Changing a nanobody at a mixed polar and nonpolar aldolase site

A surface that puts acidic side chains beside aromatic and aliphatic ones poses a chemical problem: a binder must cover the nonpolar groups without stranding charges away from water. The target here, 2,4-dihydroxyhept-2-ene-1,7-dioic acid aldolase from Gammaproteobacteria, offered such a surface across its helices and strands. All structures and binding outcomes were computed, not measured.

Target sequence: MFQAQTTVQAQKADKYIKTLAKHFSKKVTVENNEGVSKIIFSMGTCKMTLNNDTISLHCESSHQDGLEVVKDIISSHLIMLKELRSISIEWQDEMLIKD

Starting nanobody: DVQLVESGGGLVQAGGSLGLSCAASGTSFTPALMGWYRQAPGKQREMVATSSRFSRARYADSAKGRFTISRDNAKNTVYLQMNSLKPEDTAVYYCNYILVSELLGFATYWGQGTQVTVSS

This is the structural model for those sequences.
Amino acid sequence: MFQAQTTVQAQKADKYIKTLAKHFSKKVTVENNEGVSKIIFSMGTCKMTLNNDTISLHCESSHQDGLEVVKDIISSHLIMLKELRSISIEWQDEMLIKD
Amino acid sequence: DVQLVESGGGLVQAGGSLGLSCAASGTSFTPALMGWYRQAPGKQREMVATSSRFSRARYADSAKGRFTISRDNAKNTVYLQMNSLKPEDTAVYYCNYILVSELLGFATYWGQGTQVTVSS
Repeated sequence: MFQAQTTVQAQKADKYIKTLAKHFSKKVTVENNEGVSKIIFSMGTCKMTLNNDTISLHCESSHQDGLEVVKDIISSHLIMLKELRSISIEWQDEMLIKD
Repeated sequence: DVQLVESGGGLVQAGGSLGLSCAASGTSFTPALMGWYRQAPGKQREMVATSSRFSRARYADSAKGRFTISRDNAKNTVYLQMNSLKPEDTAVYYCNYILVSELLGFATYWGQGTQVTVSS
């Protein structure tokens, strides 16, 4: 299992996570549980977790290429949010033996 | 209707350098992922380098420090600069594009390959 994670800061983080979850739910399965949204793509998943003004993003895939595609989808949508338009997204990648 | 055309392959002496390029036609989309793979006779195709829009480039251990991937999104073209070439780098090199659709699906495209031969 390949994984990557990052965090972003926004004053409107609560609004942003809801906006992203709603947007993705029009296209793919999204599972919502208080402050956590899990987006299920055909090539992997991304879990968004709200902590005050921070959104934590945790992406997973069974294939390295799938992970890169999930990261690309998330990154391209994050930078469309007003507060995040100019951020540099730094993903931290790792491989886990267990899921 | 998306077609990938590799160029730049050929015969080169060990220690030499070679630049590969791959241009896509039939699409104006910026790929999520562009990459170079290679396959030597009797071996499996292996990743050499990948370039993504929002993450650092990735390299196989055998390529680190010697190969550099770059992309020109305006020309929809990916490049591989190969330096300090070794006979073990002899293979057919394939470019690979991954496009993400508006429905968040993806499509994978491969070129036909370009031969790189490194003589000792």

Numbering is sequential along each chain, not an antibody scheme. Each variant was compared with the baseline, the best design up to then. Changed residues always belong to the binder, and the residues they touch to the target.

The first variant changed Phe54 to Tyr in CDR2 and Phe106 to Leu in CDR3. Phe54 had rested against the target's Asp72, Ser75, Ser76 and Ile79, and Phe106 against Met43. The variant was predicted to bind about equally well, and the baseline stayed. Tyr54 kept the same partners and Leu106 added Val69, suggesting both positions tolerated similar side chains.

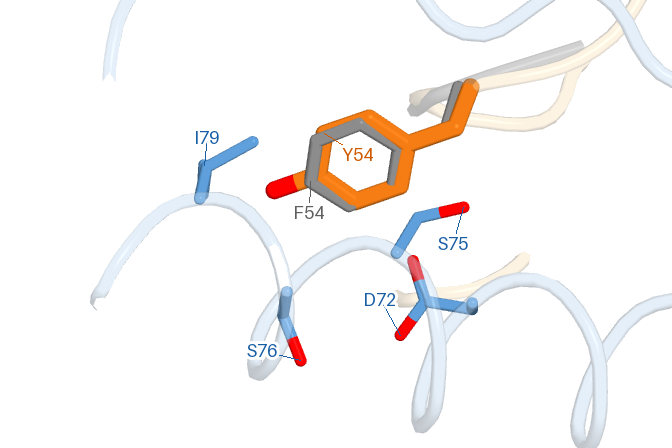
Phe54 to Tyr near Asp72, Ser75, Ser76 and Ile79, with the old side chain gray, the new one orange and target residues blue. In every panel, a dashed line is a polar contact in that particular model; the description keeps to bonds found in a majority of the models.

Next came Arg56 to Ile in CDR2 and Glu102 to Ile in CDR3. Arg56 had formed a salt bridge with Glu90, and the Glu102 backbone a hydrogen bond with Lys27. Predicted affinity fell sharply, and the changes were dropped. No reliable pose emerged. Replacing exposed charges with hydrocarbon may have been costly, and isoleucine cannot form a salt bridge.

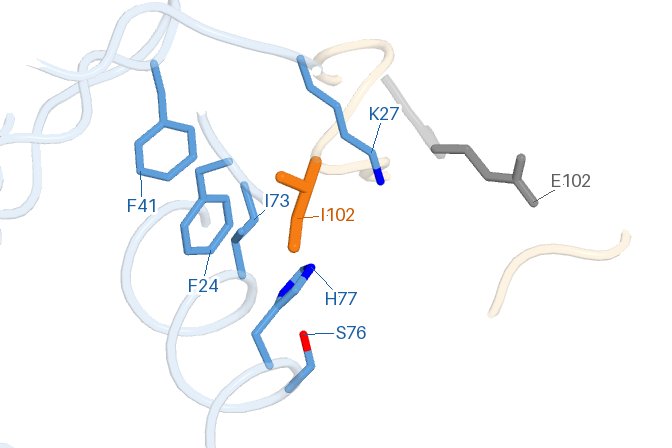
Glu102 to Ile, overlaid on the baseline pose, near Phe24, Lys27 and His77.

Ala32 to Ile in CDR1 was paired with Ile98 to Leu in CDR3. Ala32 had touched Asp72, and Ile98 had touched Asp65. The swaps gave a much weaker predicted binder and were discarded. Both new residues reached Val69, but the binder's Ser55 lost its hydrogen bond to Lys71 and its Val100 left Ile73. Altered bulk probably disturbed the fit along the helix.

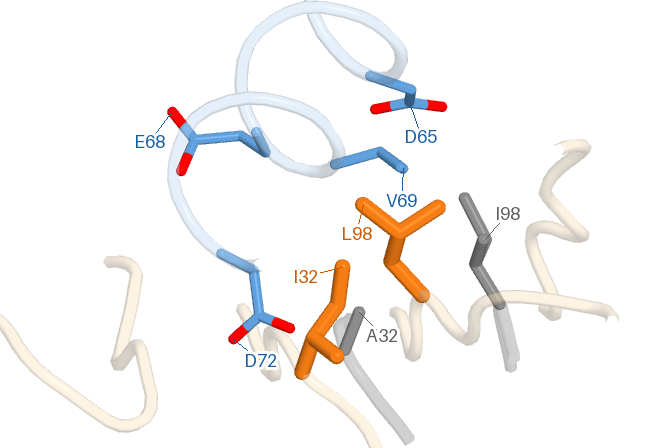
Ala32 to Ile and Ile98 to Leu beside Asp65, Val69 and Asp72.

Within CDR3, Leu103 to Asn accompanied Leu104 to Tyr. Leu103 had only grazed Lys27 and Val28, while Leu104 sat among Phe24, Lys27, Val28, Phe41 and Ile73. This pair seemed to help predicted binding and became the baseline. Asn103 hydrogen-bonded to Lys27 as the binder's Glu102 let go. Tyr104 kept leucine's partners and added hydrogen bonds to His23 and His77, plausibly suiting a nonpolar pocket with a polar rim. The credit could not be divided.

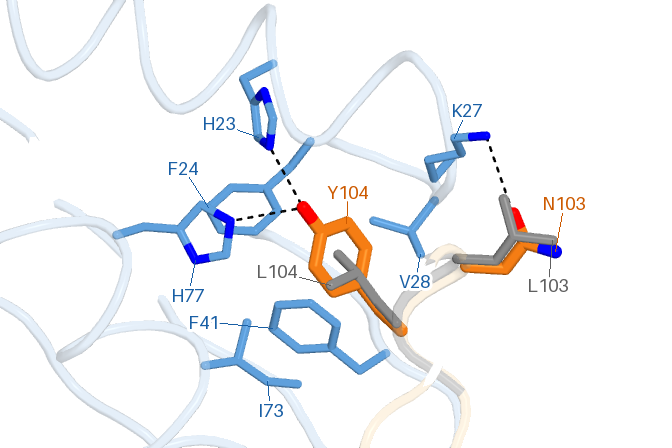
Leu103 to Asn and Leu104 to Tyr among His23, Phe24, Lys27, Phe41 and His77.

Consider next Arg53 to Lys in CDR2 with Val100 to Tyr in CDR3. Arg53 had made a salt bridge with Asp72, and Val100 had touched Ile73. The pair hurt modelled binding and was set aside. Lys53 preserved the bridge, while Tyr100 spread across Val69, Asp72 and Ile73 and hydrogen-bonded to Asp72. These added contacts did not explain the decline.

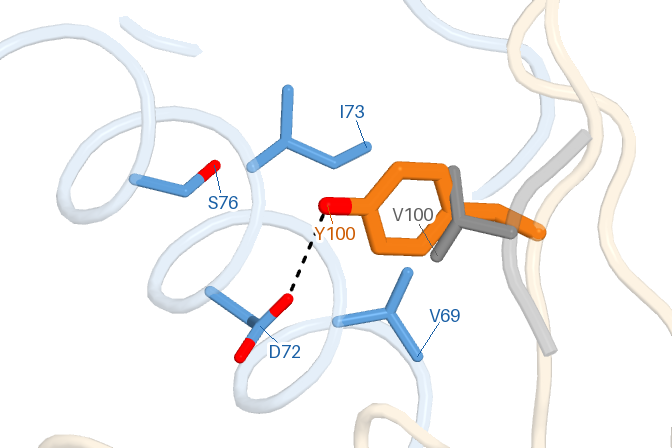
Val100 to Tyr beside Val69, Asp72 and Ile73.

Another CDR3 variant carried Gly105 to Lys and Phe106 to Tyr. Gly105 had brushed Ser42 and Met43, and Phe106 lay on Met43. It was predicted to bind about as well as the baseline, which remained. Lys105 hardly met the target and Tyr106 touched Met43 and Val69, so the ring probably went on doing the same job.

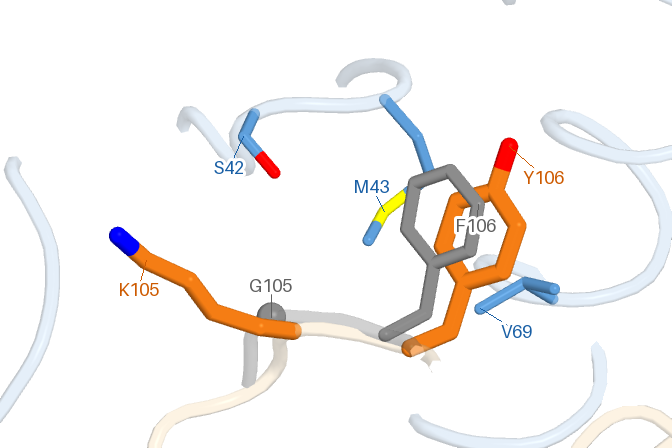
Gly105 to Lys and Phe106 to Tyr near Ser42, Met43 and Val69.

Ala32 to Ile returned, now with Asn103 to Ser. Ala32 had contacted Asp72, and Asn103 had hydrogen-bonded to Lys27. Computed affinity decreased, and neither change was kept. Ile32 again reached Val69, while the shorter Ser103 lost the hydrogen bond. That loss, or crowding at position 32, could have been responsible.

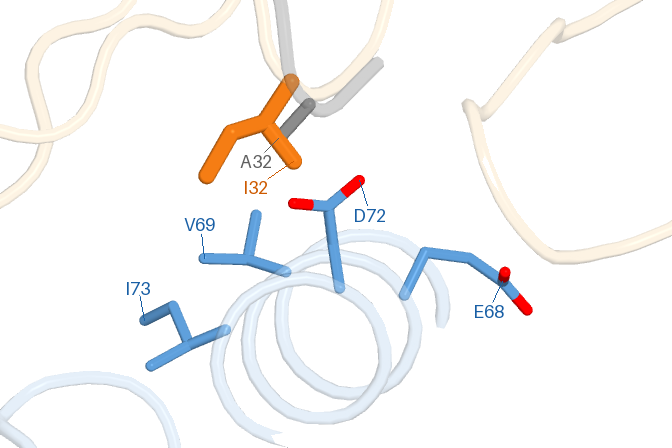
Ala32 to Ile near Glu68, Val69, Asp72 and Ile73.

Phe29 to Ile in CDR1 came with Arg53 to Ala. Phe29 had no lasting target contact, whereas Arg53 held its salt bridge to Asp72. The result was a stronger predicted binder, which became the baseline. Neither new residue steadily touched the target, but the pose moved. The binder's Leu33 traded Asp65 for Val69 and Asp72, and its Tyr37 lost a hydrogen bond to Asp65 while reaching Gln64. The changes perhaps allowed a better overall seating, worth more than the salt bridge.

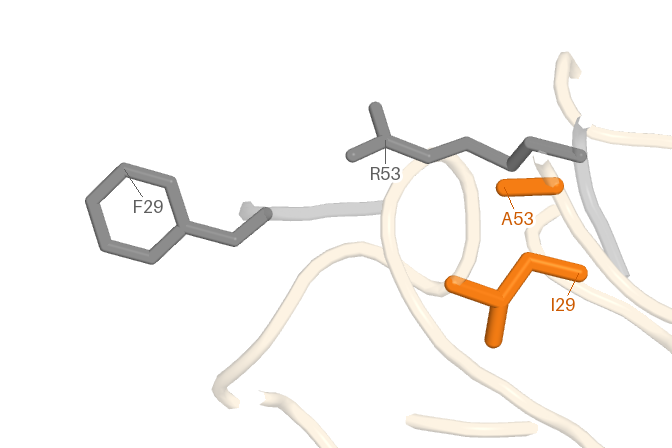
Phe29 to Ile and Arg53 to Ala, with the old binder overlaid on the new pose and no target residue near enough to draw.

In CDR2, Thr50 to Ser joined Ser52 to Thr. In the shifted pose, Thr50 leaned on Glu68 and Ser52 hydrogen-bonded to Asp72. The pair appeared to hurt predicted binding badly and was dropped. Ser50 scarcely reached Glu68, and Thr52 touched Asp72 without the hydrogen bond. The fit here was apparently tight enough for methyl groups to matter.

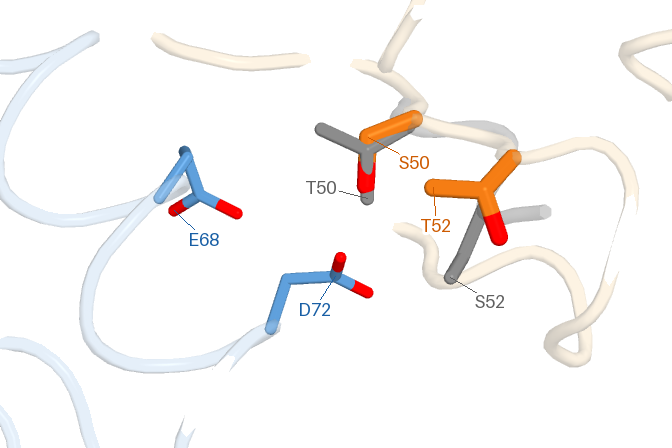
Thr50 to Ser and Ser52 to Thr beside Glu68 and Asp72.

Now take Val100 to Thr with Phe106 to Pro. Val100 had touched Ile73, and Phe106 by now nestled among Phe41, Met43, Val69 and Ile73. Modelled binding suffered greatly, so the baseline stood. The pose shifted, Thr100 moved to Ser42 and Met43, Pro106 lost steady contact, and the binder's Asn103 released Lys27. Stripping nonpolar surface from CDR3 probably unseated it.

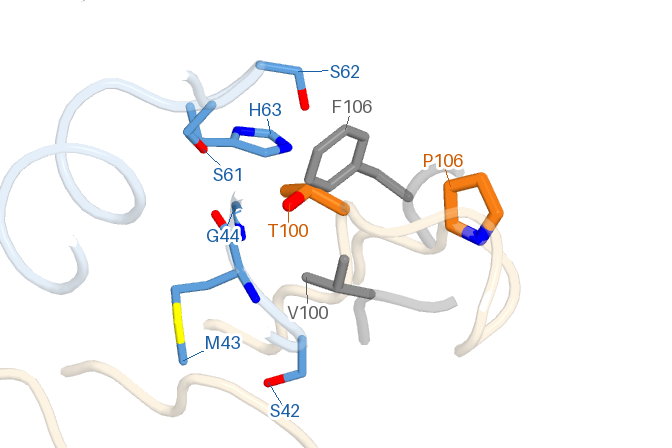
Val100 to Thr and Phe106 to Pro near Ser42, Met43 and His63, with the old binder overlaid on the new pose.

Phe106 to Pro was then combined with Thr108 to Asn, also in CDR3. Phe106 had covered the patch around Phe41, and Thr108 had hydrogen-bonded to Asp65. This variant was predicted to bind far worse and was rejected. Its placement was uncertain. Proline offers much less surface and restricts the backbone, and asparagine may not have matched threonine's geometry.

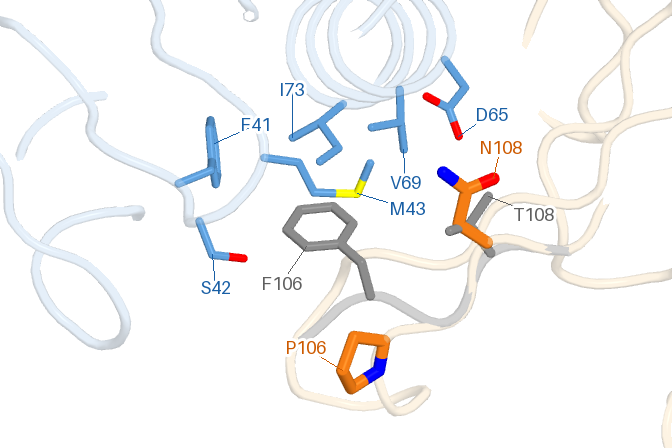
Phe106 to Pro and Thr108 to Asn, overlaid on the baseline pose, near Phe41, Met43 and Asp65.

Ile98 to Leu was also tried with Phe106 to Pro. Ile98 had lain against Asp65 and Val69, and Phe106 against Val69 and its nonpolar neighbors. Expected affinity dropped steeply, leaving the baseline in place. No dependable complex was modelled. Both changes had appeared in much weaker predictions before, so either might have contributed.

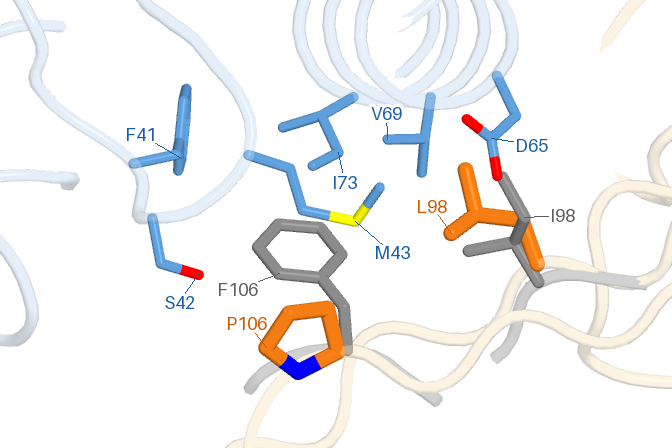
Ile98 to Leu and Phe106 to Pro, overlaid on the baseline pose, near Met43, Asp65 and Val69.

Pro31 to Ser in CDR1 was the next partner for Phe106 to Pro. Pro31 had made no persistent contact, unlike Phe106 on its nonpolar patch. The binder ended up far weaker in prediction, without a settled pose, and was discarded. This pointed more directly at position 106, although removing Pro31 could have loosened CDR1.

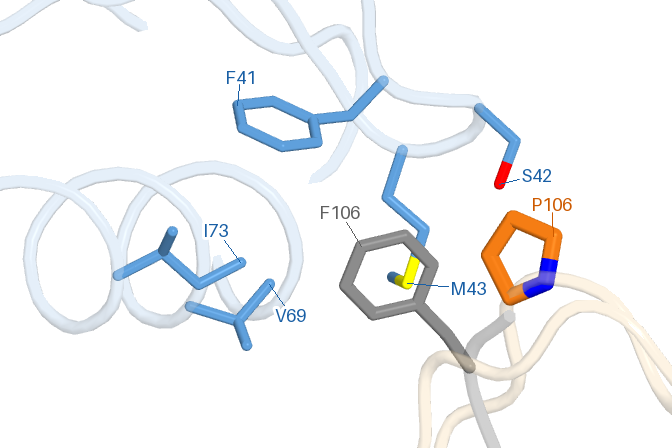
Phe106 to Pro, overlaid on the baseline pose, near Phe41, Met43, Val69 and Ile73.

Arg58 to Val in CDR2 went with Tyr104 to Phe. Arg58 had sat near the similarly charged Lys71, and Tyr104 in the pocket around Phe24. The combination seemed very harmful to computed binding and was dropped. No trustworthy pose resulted. Tyr104's histidine hydrogen bonds were already absent from this baseline's contacts, so the missing hydroxyl was no clear explanation, and losing Arg58 may have mattered.

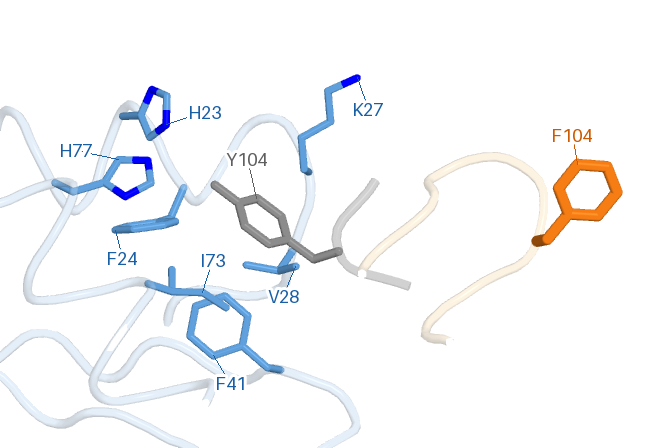
Tyr104 to Phe, overlaid on the baseline pose, among His23, Phe24, Phe41 and His77.

Turn to Ser55 to Asp and Arg56 to Thr in CDR2. Ser55 had hydrogen-bonded to Asp72, while Arg56 now only skimmed Ser88. Predicted binding was essentially unchanged, and the baseline was retained. Neither replacement held a contact. The binder's Ser52 also lost its hydrogen bond to Asp72, while its Glu46 backbone gained one to Gln64. This edge of the interface appeared adaptable.

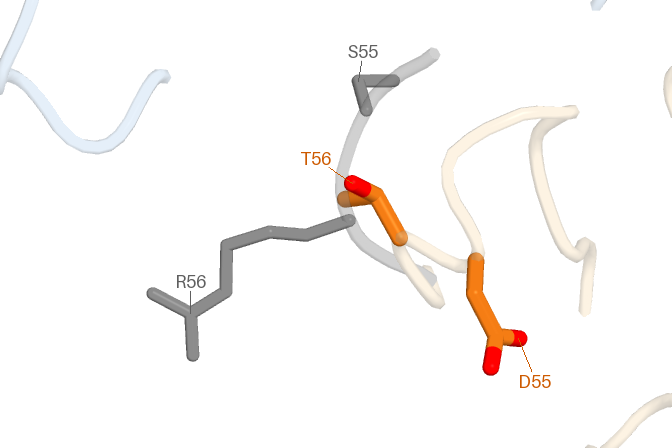
Ser55 to Asp and Arg56 to Thr, with the old binder overlaid on the new pose and no target residue near enough to draw.

Leu33 to Glu in CDR1 was coupled with Tyr104 to Ala. Leu33 had rested on Glu68, Val69 and Asp72, and Tyr104 had filled its pocket. The variant was modelled as binding far worse, with no credible pose, and was not kept. Glutamate would probably repel the acidic helix, and alanine would leave the pocket largely empty.

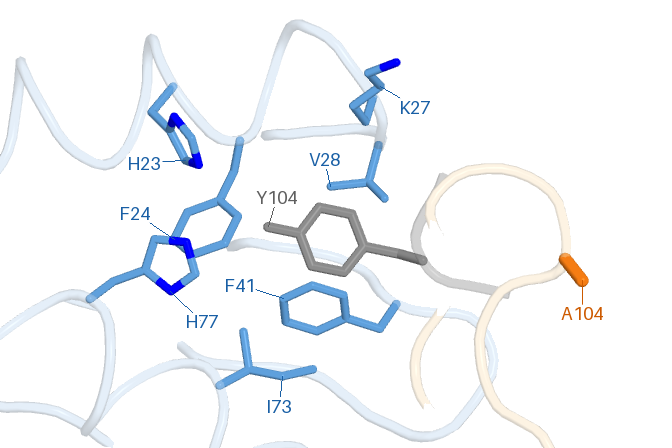
Tyr104 to Ala, overlaid on the baseline pose, among Phe24, Lys27, Phe41 and Ile73.

Arg56 to Glu came with Asn96 to Lys in CDR3. The old residues had lightly touched Ser88 and Asp65, respectively. Predicted affinity decreased greatly, and the baseline held. Glu56 hydrogen-bonded to Ser88 and the Ile89 backbone, and Lys96 formed a salt bridge with Asp65. However, the binder's framework Tyr37 left Gln64 and Asp65, and its Met47 left Glu68. The new polar contacts seemingly cost more valuable packing.

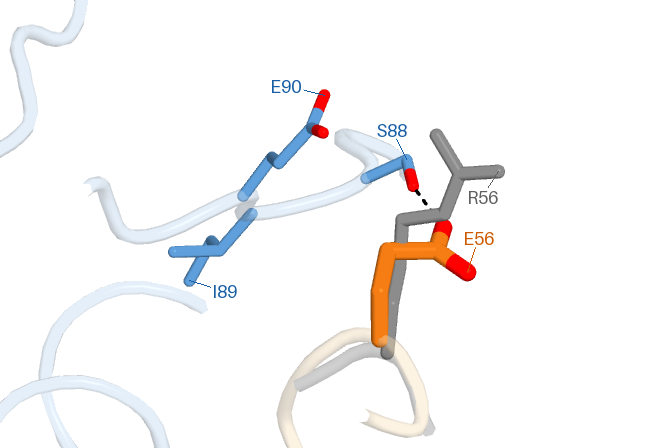
Arg56 to Glu near Ser88, Ile89 and Glu90, with the old binder overlaid on the new pose.

Tyr104 to Leu was joined by Thr108 to Glu. Tyr104 had occupied the Phe24 pocket, and Thr108 had hydrogen-bonded to Asp65. The swaps produced a much weaker predicted binder, lacking a reliable pose, and were dropped. Leucine had fitted this pocket in the starting design, so repulsion between Glu108 and the target's Asp65 was the likelier cause.

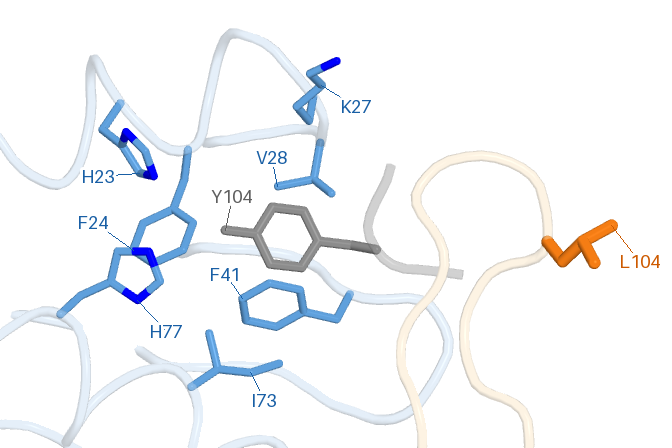
Tyr104 to Leu, overlaid on the baseline pose, among Phe24, Val28, Phe41 and Ile73.

Arg58 to His was paired with Thr108 to Ile. Arg58 had lain near Lys71, and Thr108 had offered its hydroxyl to Asp65. These changes looked severely damaging to modelled binding and were rejected. The pose was unresolved. Isoleucine cannot supply that hydrogen bond, which may explain the loss, though His58 could have shared the blame.

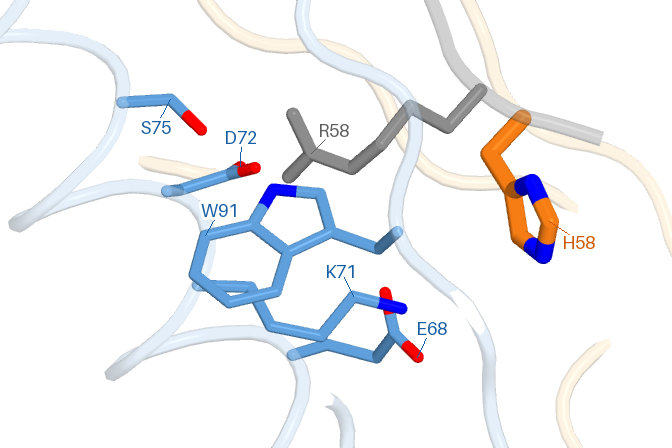
Arg58 to His near Glu68, Lys71, Asp72 and Trp91.

The best design overall carried Phe29 to Ile, Arg53 to Ala, Leu103 to Asn and Leu104 to Tyr. It was predicted to bind far better than the start, with a confidently modelled interface.

Final sequence: DVQLVESGGGLVQAGGSLGLSCAASGTSITPALMGWYRQAPGKQREMVATSSAFSRARYADSAKGRFTISRDNAKNTVYLQMNSLKPEDTAVYYCNYILVSENYGFATYWGQGTQVTVSS

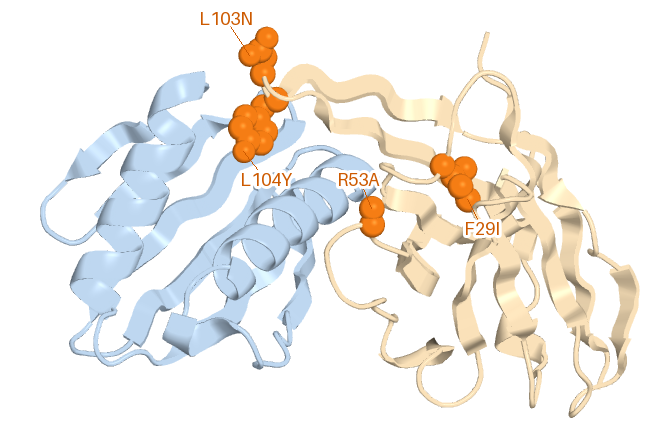
The final complex, with the target pale blue, the binder pale orange and side chains differing from the start as orange spheres.

The predictions favored large nonpolar side chains in CDR3: Tyr104 in the target's Phe24 pocket and Phe106 over Phe41, Met43, Val69 and Ile73, with Asn103 hydrogen-bonding to Lys27. Along the target's acidic helix, they favored compact hydrophobic residues at binder positions 33, 98 and 100, Thr50 against Glu68, and small hydroxyl groups such as Thr108 at Asp65 and Ser52 at Asp72, though the latter bond could be spared. The binder's framework Tyr37, Met47 and Trp110 extended this packing.

Because changes came in pairs, the warnings are inferences. The predictions disfavored proline at binder position 106, alanine at 104, extra bulk at 32, leucine at 98, acids at 33 or 108, and replacing Arg58 despite its positive neighbor. They favored a well-seated nonpolar core over additional salt bridges or contacts that disturbed it.